Scientist: An isoleucine on one of the target's strands offers a binder both a greasy side chain and a backbone open to hydrogen bonding. The target is a DUF732 domain-containing protein from Amycolatopsis, possibly just one domain of it: MNRTIARATGAAVVLAGLMTLAPSVASAEETRAFLGTTVEKTSASAKRTALQQAYDHASAYGYTQDQCVIIHLYSVKISFVMYRGEAGIHCTK

The starting binder is a nanobody: DVQLQASGGGSVQAGGSLRLSCVASQNVFSSYEVGWYRQVPGSQRERVALIYNDDIFYAGSVEGRFTISRDNAKNSIYLQMNNLKPEDSAVYYCRAIVSGSYWGQGTQVTVSS

The predicted pose of the binder on its target:
């Protein structure tokens, strides 16, 4: 999986000239993984809540949603009526 | 490399509708993760709507009112925003994840009370 967790800007965005100078003097980028695991009555709800849990964990460590990319997101049927959702994200600041 | 152009923003009265469009210079919206984010000045950019593979996710505050869609033949994604509220006022950005993360330049949405 080759999704980069680096901050990206669209090609049409005006470059922040002074901000581009900052990377040479800024702290090293910090990349961390965050996970979410939930149990819900539907596959869709299990994935949604697991993903939200992963984002909430990242937020507690000072990452914002725009700094994160999904590494995995799926559900597993664990009974006739229940699904376990699994989410993993990588965040870089 | 890849350019994303967002459009369709503007001013509208509360309860109104807008449709945002984001057109890519390359076929990047067939990727596994694409979506819309929004930012109010002084706040962090937050997720509004996301397509991951075939799954669609919305922020709770917009569920039932906003609909994300994708048209790969036109290299575009869209955000249909209905029943707009003043708290929806923000700059809206589109995003695509390929080998890196690509963002549009943003389009302003302003909702008057």
């Amino acid at each position: 999986m080759n999704r980069t967790i680096a901050r990206a800007t669209g090609a049409a965005v005006v470059l922040a000239g002074l901000m581009t100078l900052a990377p040479s003097v800024a702290s090293a980028e910090e990349t961390r993984a965050f996970l979410g695991t939930t149990v819900e009555k539907t596959s869709a709800s299990a994935k949604r809540t697991a993903l939200q849990q992963a984002y909430d964990h990242a937020s507690a460590y000072g990452y914002t949603q725009d700094q994160c990319v999904i590494i995995h997101l799926y559900s597993v049927k664990i009974s006739f009526v229940m699904y376990r959702g699994e989410a993993g994200i990588h965040c870089t600041k | 490399d890849v350019q994303l152009q967002a459009s369709g923003g503007g001013s509208v009265q509360a309860g109104g509708s807008l449709r945002l469009s984001c057109v890519a210079s390359q076929n990047v919206f067939s990727s596994y993760e694409v979506g819309w984010y929004r930012q109010v000045p002084g706040s962090q950019r937050e997720r509004v709507a996301l397509i991951y593979n075939d799954d669609i996710f919305y922020a709770g505050s917009v569920e039932g009112r906003f609909t994300i869609s994708r048209d790969n033949a036109k290299n575009s994604i869209y955000l249909q925003m209905n029943n707009l509220k003043p708290e929806d006022s923000a700059v809206y950005y589109c995003r695509a994840i390929v080998s890196g993360s690509y963002w549009g330049q943003g389009t302003q949405v302003t909702v008057s009370s």

Colleague: That isoleucine is the target's I70, in the strand stretch from C68 to L73. The site also includes helical residues such as K47, R48, L51 and D66. Numbering is sequential along each chain, with no antibody scheme. Every structure and binding outcome here is a computed prediction, not a measurement. Each variant is compared with the template, the best design so far.

Scientist: What does E to Q at position 33 of the binder do?

Colleague: It ranks higher and becomes the template. In CDR1, both glutamate and glutamine rest against the target's I70 and hydrogen-bond to its backbone. The contacts don't explain the gain, though a neutral amide may be easier to bury beside a hydrophobic residue.

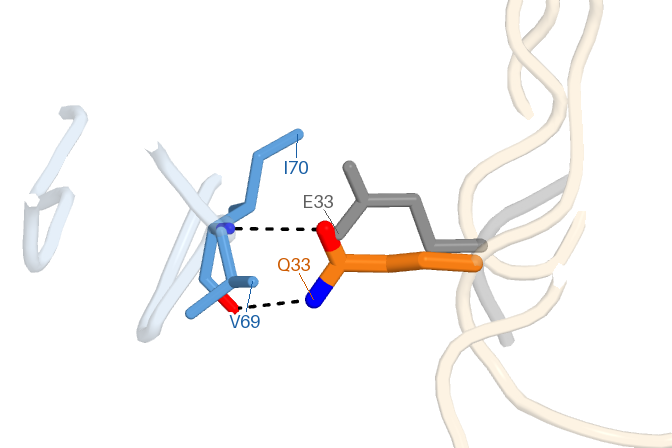
E to Q at position 33 near the target's V69 and I70, with the old side chain gray, the new one orange and target residues blue. These views use one predicted model apiece and draw its polar contacts as dashes; only those that persist from model to model count as bonds in the text.

Scientist: And Y to G at position 52, with F to Y at position 57?

Colleague: That variant ranks far lower, and the model cannot place it reliably. In the template's CDR2, Y52 covers the target's I70 and L73, while F57 meets K47, R48, L51 and L73. Removing one ring or adding a hydroxyl to the other could disturb this largely hydrophobic patch.

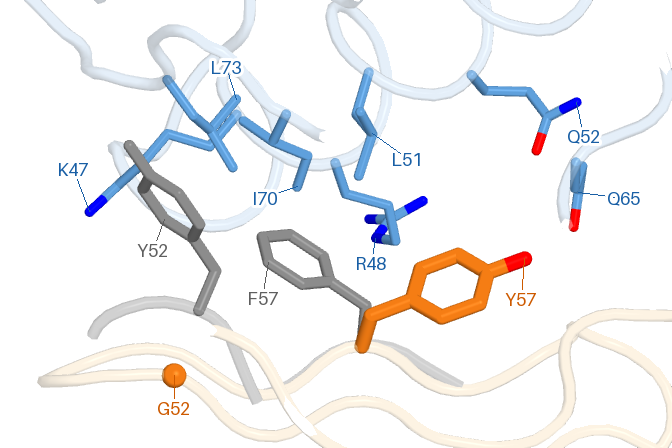
Y to G at position 52 and F to Y at position 57, overlaid on the template's pose near the target's R48, L51, I70 and L73.

Scientist: How about Q to M at position 33 plus R to I at position 95?

Colleague: By the model, it is much less likely to bind, and its pose is uncertain. The binder's Q33 hydrogen-bonds to the target's backbone at I70, and R95 in CDR3 does so at D66 and C68. Neither replacement can donate such bonds, but I can't divide the blame.

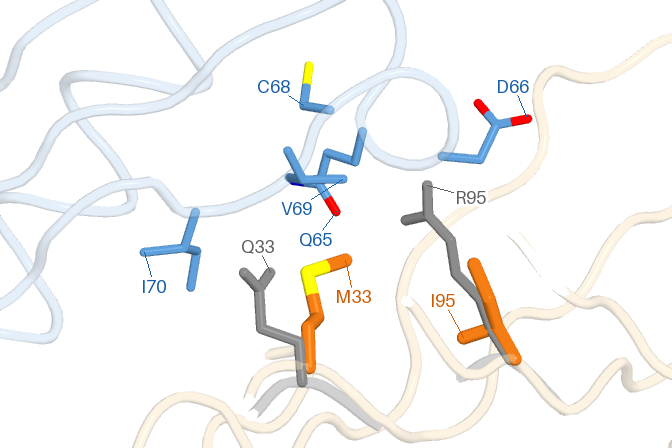
Q to M at position 33 and R to I at position 95, overlaid on the template's pose near the target's D66, C68 and I70.

Scientist: What about G to N at position 100?

Colleague: The ranking holds about level, so the template stays. Neither residue at this CDR3 position makes lasting contact with the target.

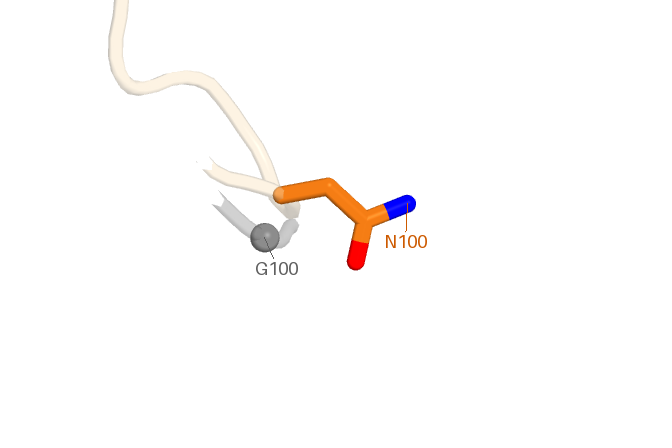
G to N at position 100, with no target residue near enough to draw.

Scientist: Suppose we combine Y to S at position 52 and F to L at position 57?

Colleague: That is computed to be strongly unfavorable, with no dependable pose. The smaller side chains probably cover less of the target's L51, I70 and L73 than the rings do, though either mutation could be responsible.

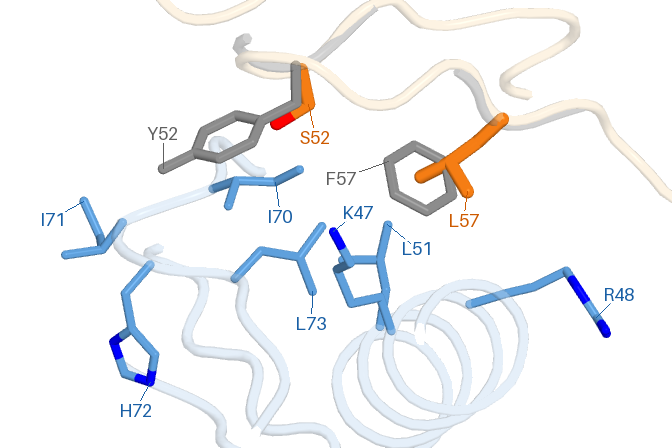
Y to S at position 52 and F to L at position 57, overlaid on the template's pose near the target's L51, I70 and L73.

Scientist: And N to K at position 53, with D to T at position 54?

Colleague: This pair ranks higher, and both mutations carry forward. Neither CDR2 position touches the target steadily, before or after. The added positive charge or an altered loop shape might help, but the contacts offer no explanation.

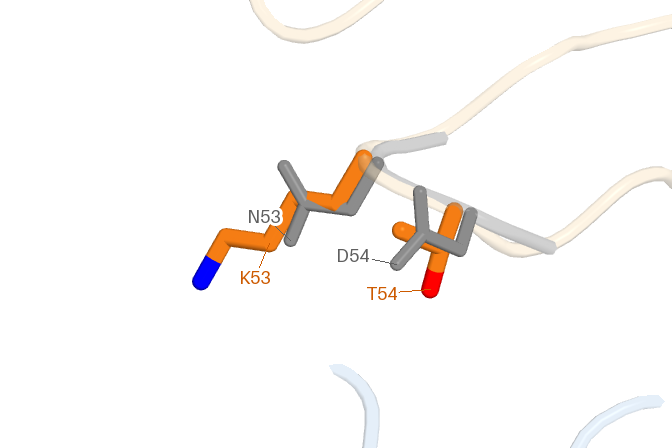
N to K at position 53 and D to T at position 54, with no target residue near enough to draw.

Scientist: What happens with Y to R at position 52?

Colleague: It ranks far lower and has no trustworthy placement. This single mutation shows that the binder's Y52 matters in its own right. Arginine is large too, but its charged tip is presumably a poor partner for the target's I70 and L73.

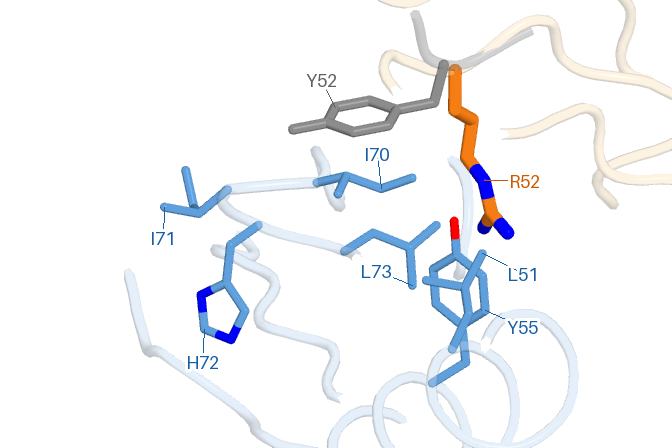
Y to R at position 52, overlaid on the template's pose near the target's I70, H72 and L73.

Scientist: How does V to G at position 98 fare?

Colleague: The model makes it more likely to bind, so the template takes G98. Neither residue keeps contact with the target. Glycine may let CDR3 bend more comfortably, but that is conjecture.

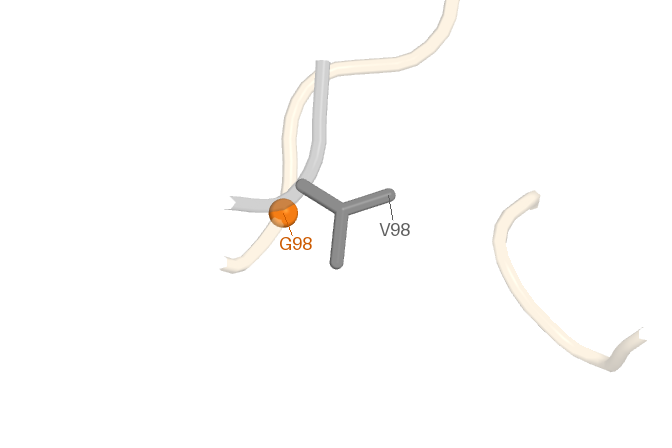
V to G at position 98, with no target residue near enough to draw.

Scientist: And F to M at position 57?

Colleague: It is computed to be roughly neutral, and F57 stays. In the current template, phenylalanine lies against the target's R48, L51 and L73. Methionine keeps those contacts and also reaches K47, suggesting that a long, flexible hydrophobic chain can stand in for the ring.

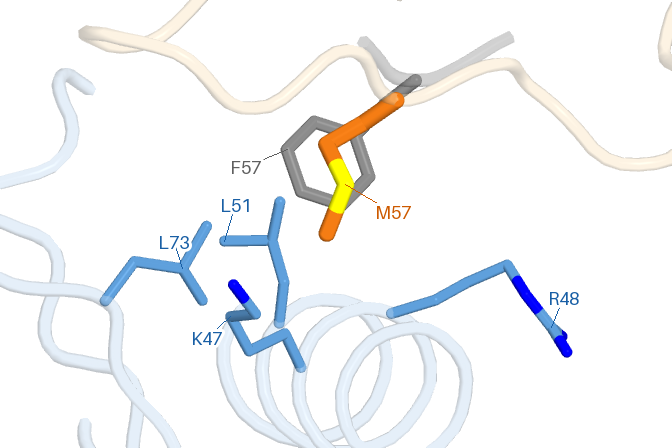
F to M at position 57 beside the target's K47, R48, L51 and L73.

Scientist: What does R to S at position 95 do?

Colleague: The variant ranks far lower, and the model settles on no convincing pose. Serine is probably too short to reach the target's backbone at D66 and C68, where arginine donates hydrogen bonds. Losing those bonds would also fit the earlier variant carrying I95.

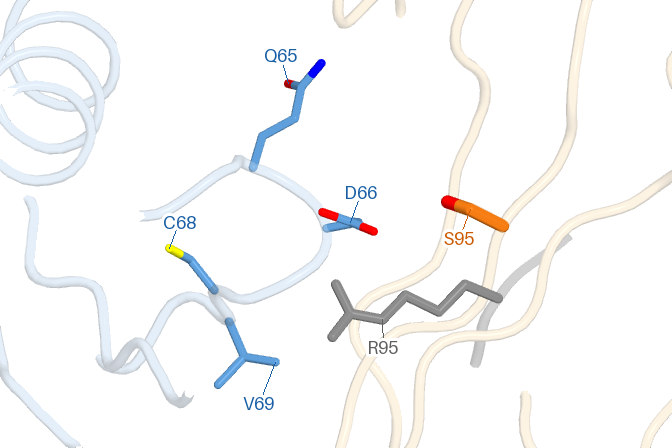
R to S at position 95 near the target's Q65, D66, C68 and V69.

Scientist: How about Y to T at position 52?

Colleague: By the model, binding is much less likely, and the docking is unresolved. Threonine has a hydroxyl, as tyrosine does, but seemingly too little surface to span the target's I70 and L73.

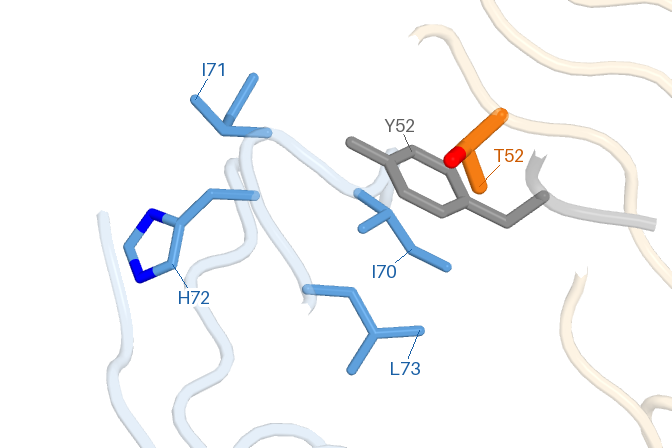
Y to T at position 52 near the target's I70, H72 and L73.

Scientist: And F to L at position 29, together with I to A at position 97?

Colleague: That ranks higher and becomes the template. Position 29 in CDR1 has no steady target contact either way, while A97 in CDR3 still touches the target's V69, as isoleucine does. The binder's R47 loses a backbone hydrogen bond to the target's Q65. These contacts don't account for the gain, and neither mutation can take the credit alone.

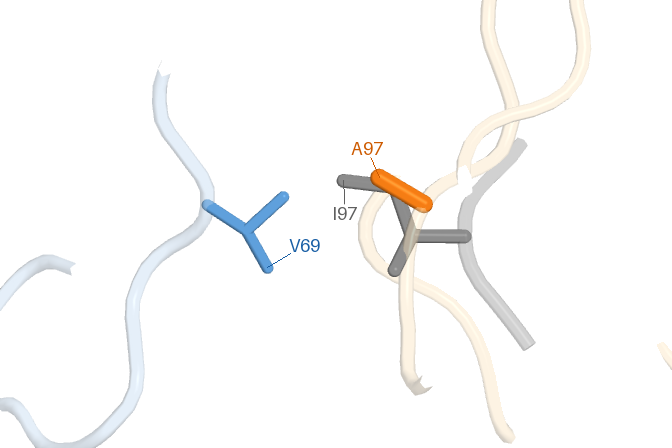
I to A at position 97 beside the target's V69.

Scientist: What comes of Y to Q at position 52?

Colleague: It is computed to be strongly unfavorable. Glutamine keeps contact with the target's I70 but loses L73, and the framework contacts rearrange. The binder's Y37 and R45 leave the target's D66 for Q65, with R45 making a backbone hydrogen bond. The binder's Q44 leaves T64, and its R47 hydrogen-bonds to the target's Q52. The new bonds apparently don't make up for what is lost.

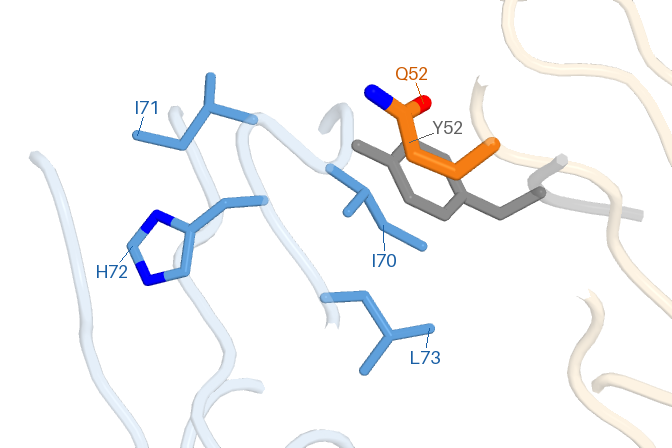
Y to Q at position 52 near the target's I70, H72 and L73.

Scientist: What about Q to A at position 33 with Y to T at position 52?

Colleague: It ranks far lower, with no reliable pose. Both binder residues touching the target's I70 shrink, and alanine cannot make glutamine's hydrogen bond. Since T52 alone already fares badly, this says little about A33.

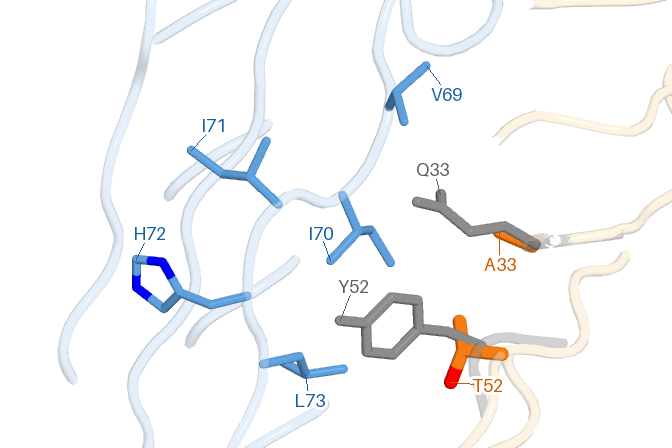
Q to A at position 33 and Y to T at position 52, overlaid on the template's pose near the target's V69, I70 and L73.

Scientist: And S to N at position 101?

Colleague: It ranks about the same, leaving the template unchanged. This swaps small polar residues at a CDR3 position that has no persistent target contact with either.

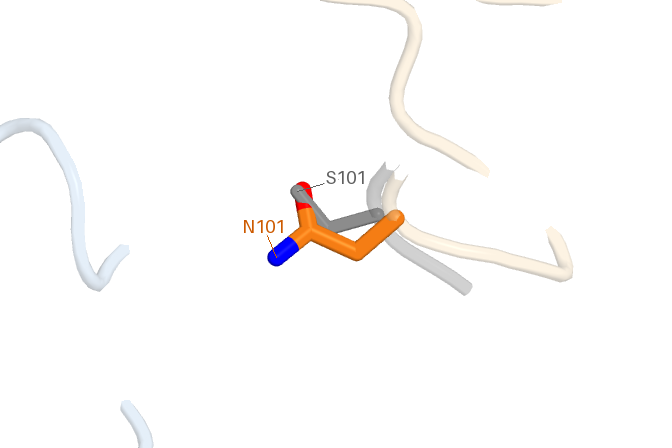
S to N at position 101, with no target residue near enough to draw.

Scientist: How does Y to S at position 52 do alone?

Colleague: The model finds it much less likely to bind. Like glutamine, serine touches the target's I70 but misses L73, and the same framework contacts shift from T64 and D66 toward Q65 and Q52. That suggests the tyrosine helps set how the whole nanobody sits.

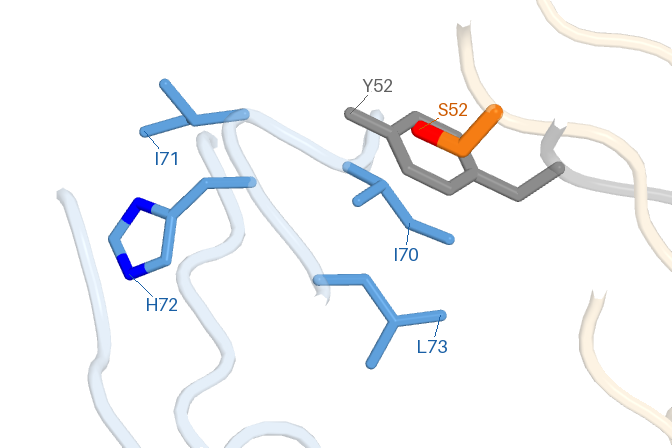
Y to S at position 52 near the target's I70, H72 and L73.

Scientist: Which design comes out best overall?

Colleague: The template carrying L29, Q33, K53, T54, A97 and G98. It ranks far higher than the start, and its predicted interface is confident: DVQLQASGGGSVQAGGSLRLSCVASQNVLSSYQVGWYRQVPGSQRERVALIYKTDIFYAGSVEGRFTISRDNAKNSIYLQMNNLKPEDSAVYYCRAAGSGSYWGQGTQVTVSS

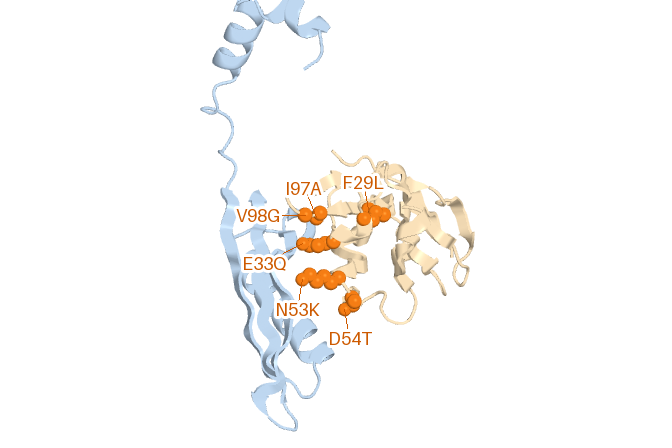
The whole final complex, with the target pale blue, the binder pale orange and side chains that differ from the start as orange spheres.

Scientist: So what does this target want from a binder?

Colleague: The predictions favor tyrosine at binder position 52, spanning the target's I70 and L73, and arginine at 95, bonding to the backbone of D66 and C68. They prefer glutamine to glutamate at 33, against I70. At 57, a sizable hydrophobic residue, phenylalanine or methionine, suits R48, L51 and L73, while alanine at 97 suffices against V69.

The binder's D55 keeps a salt bridge with the target's K47, and its framework residues Y37, Q44, R45, R47 and W103 meet the target's T64 to D66 stretch, though no variant tests those positions. Mutations away from the contacts can help, for unclear reasons. Above all, the predictions argue against small, polar or charged replacements for the binder's Y52, and against giving up the reach and hydrogen bonds of its R95.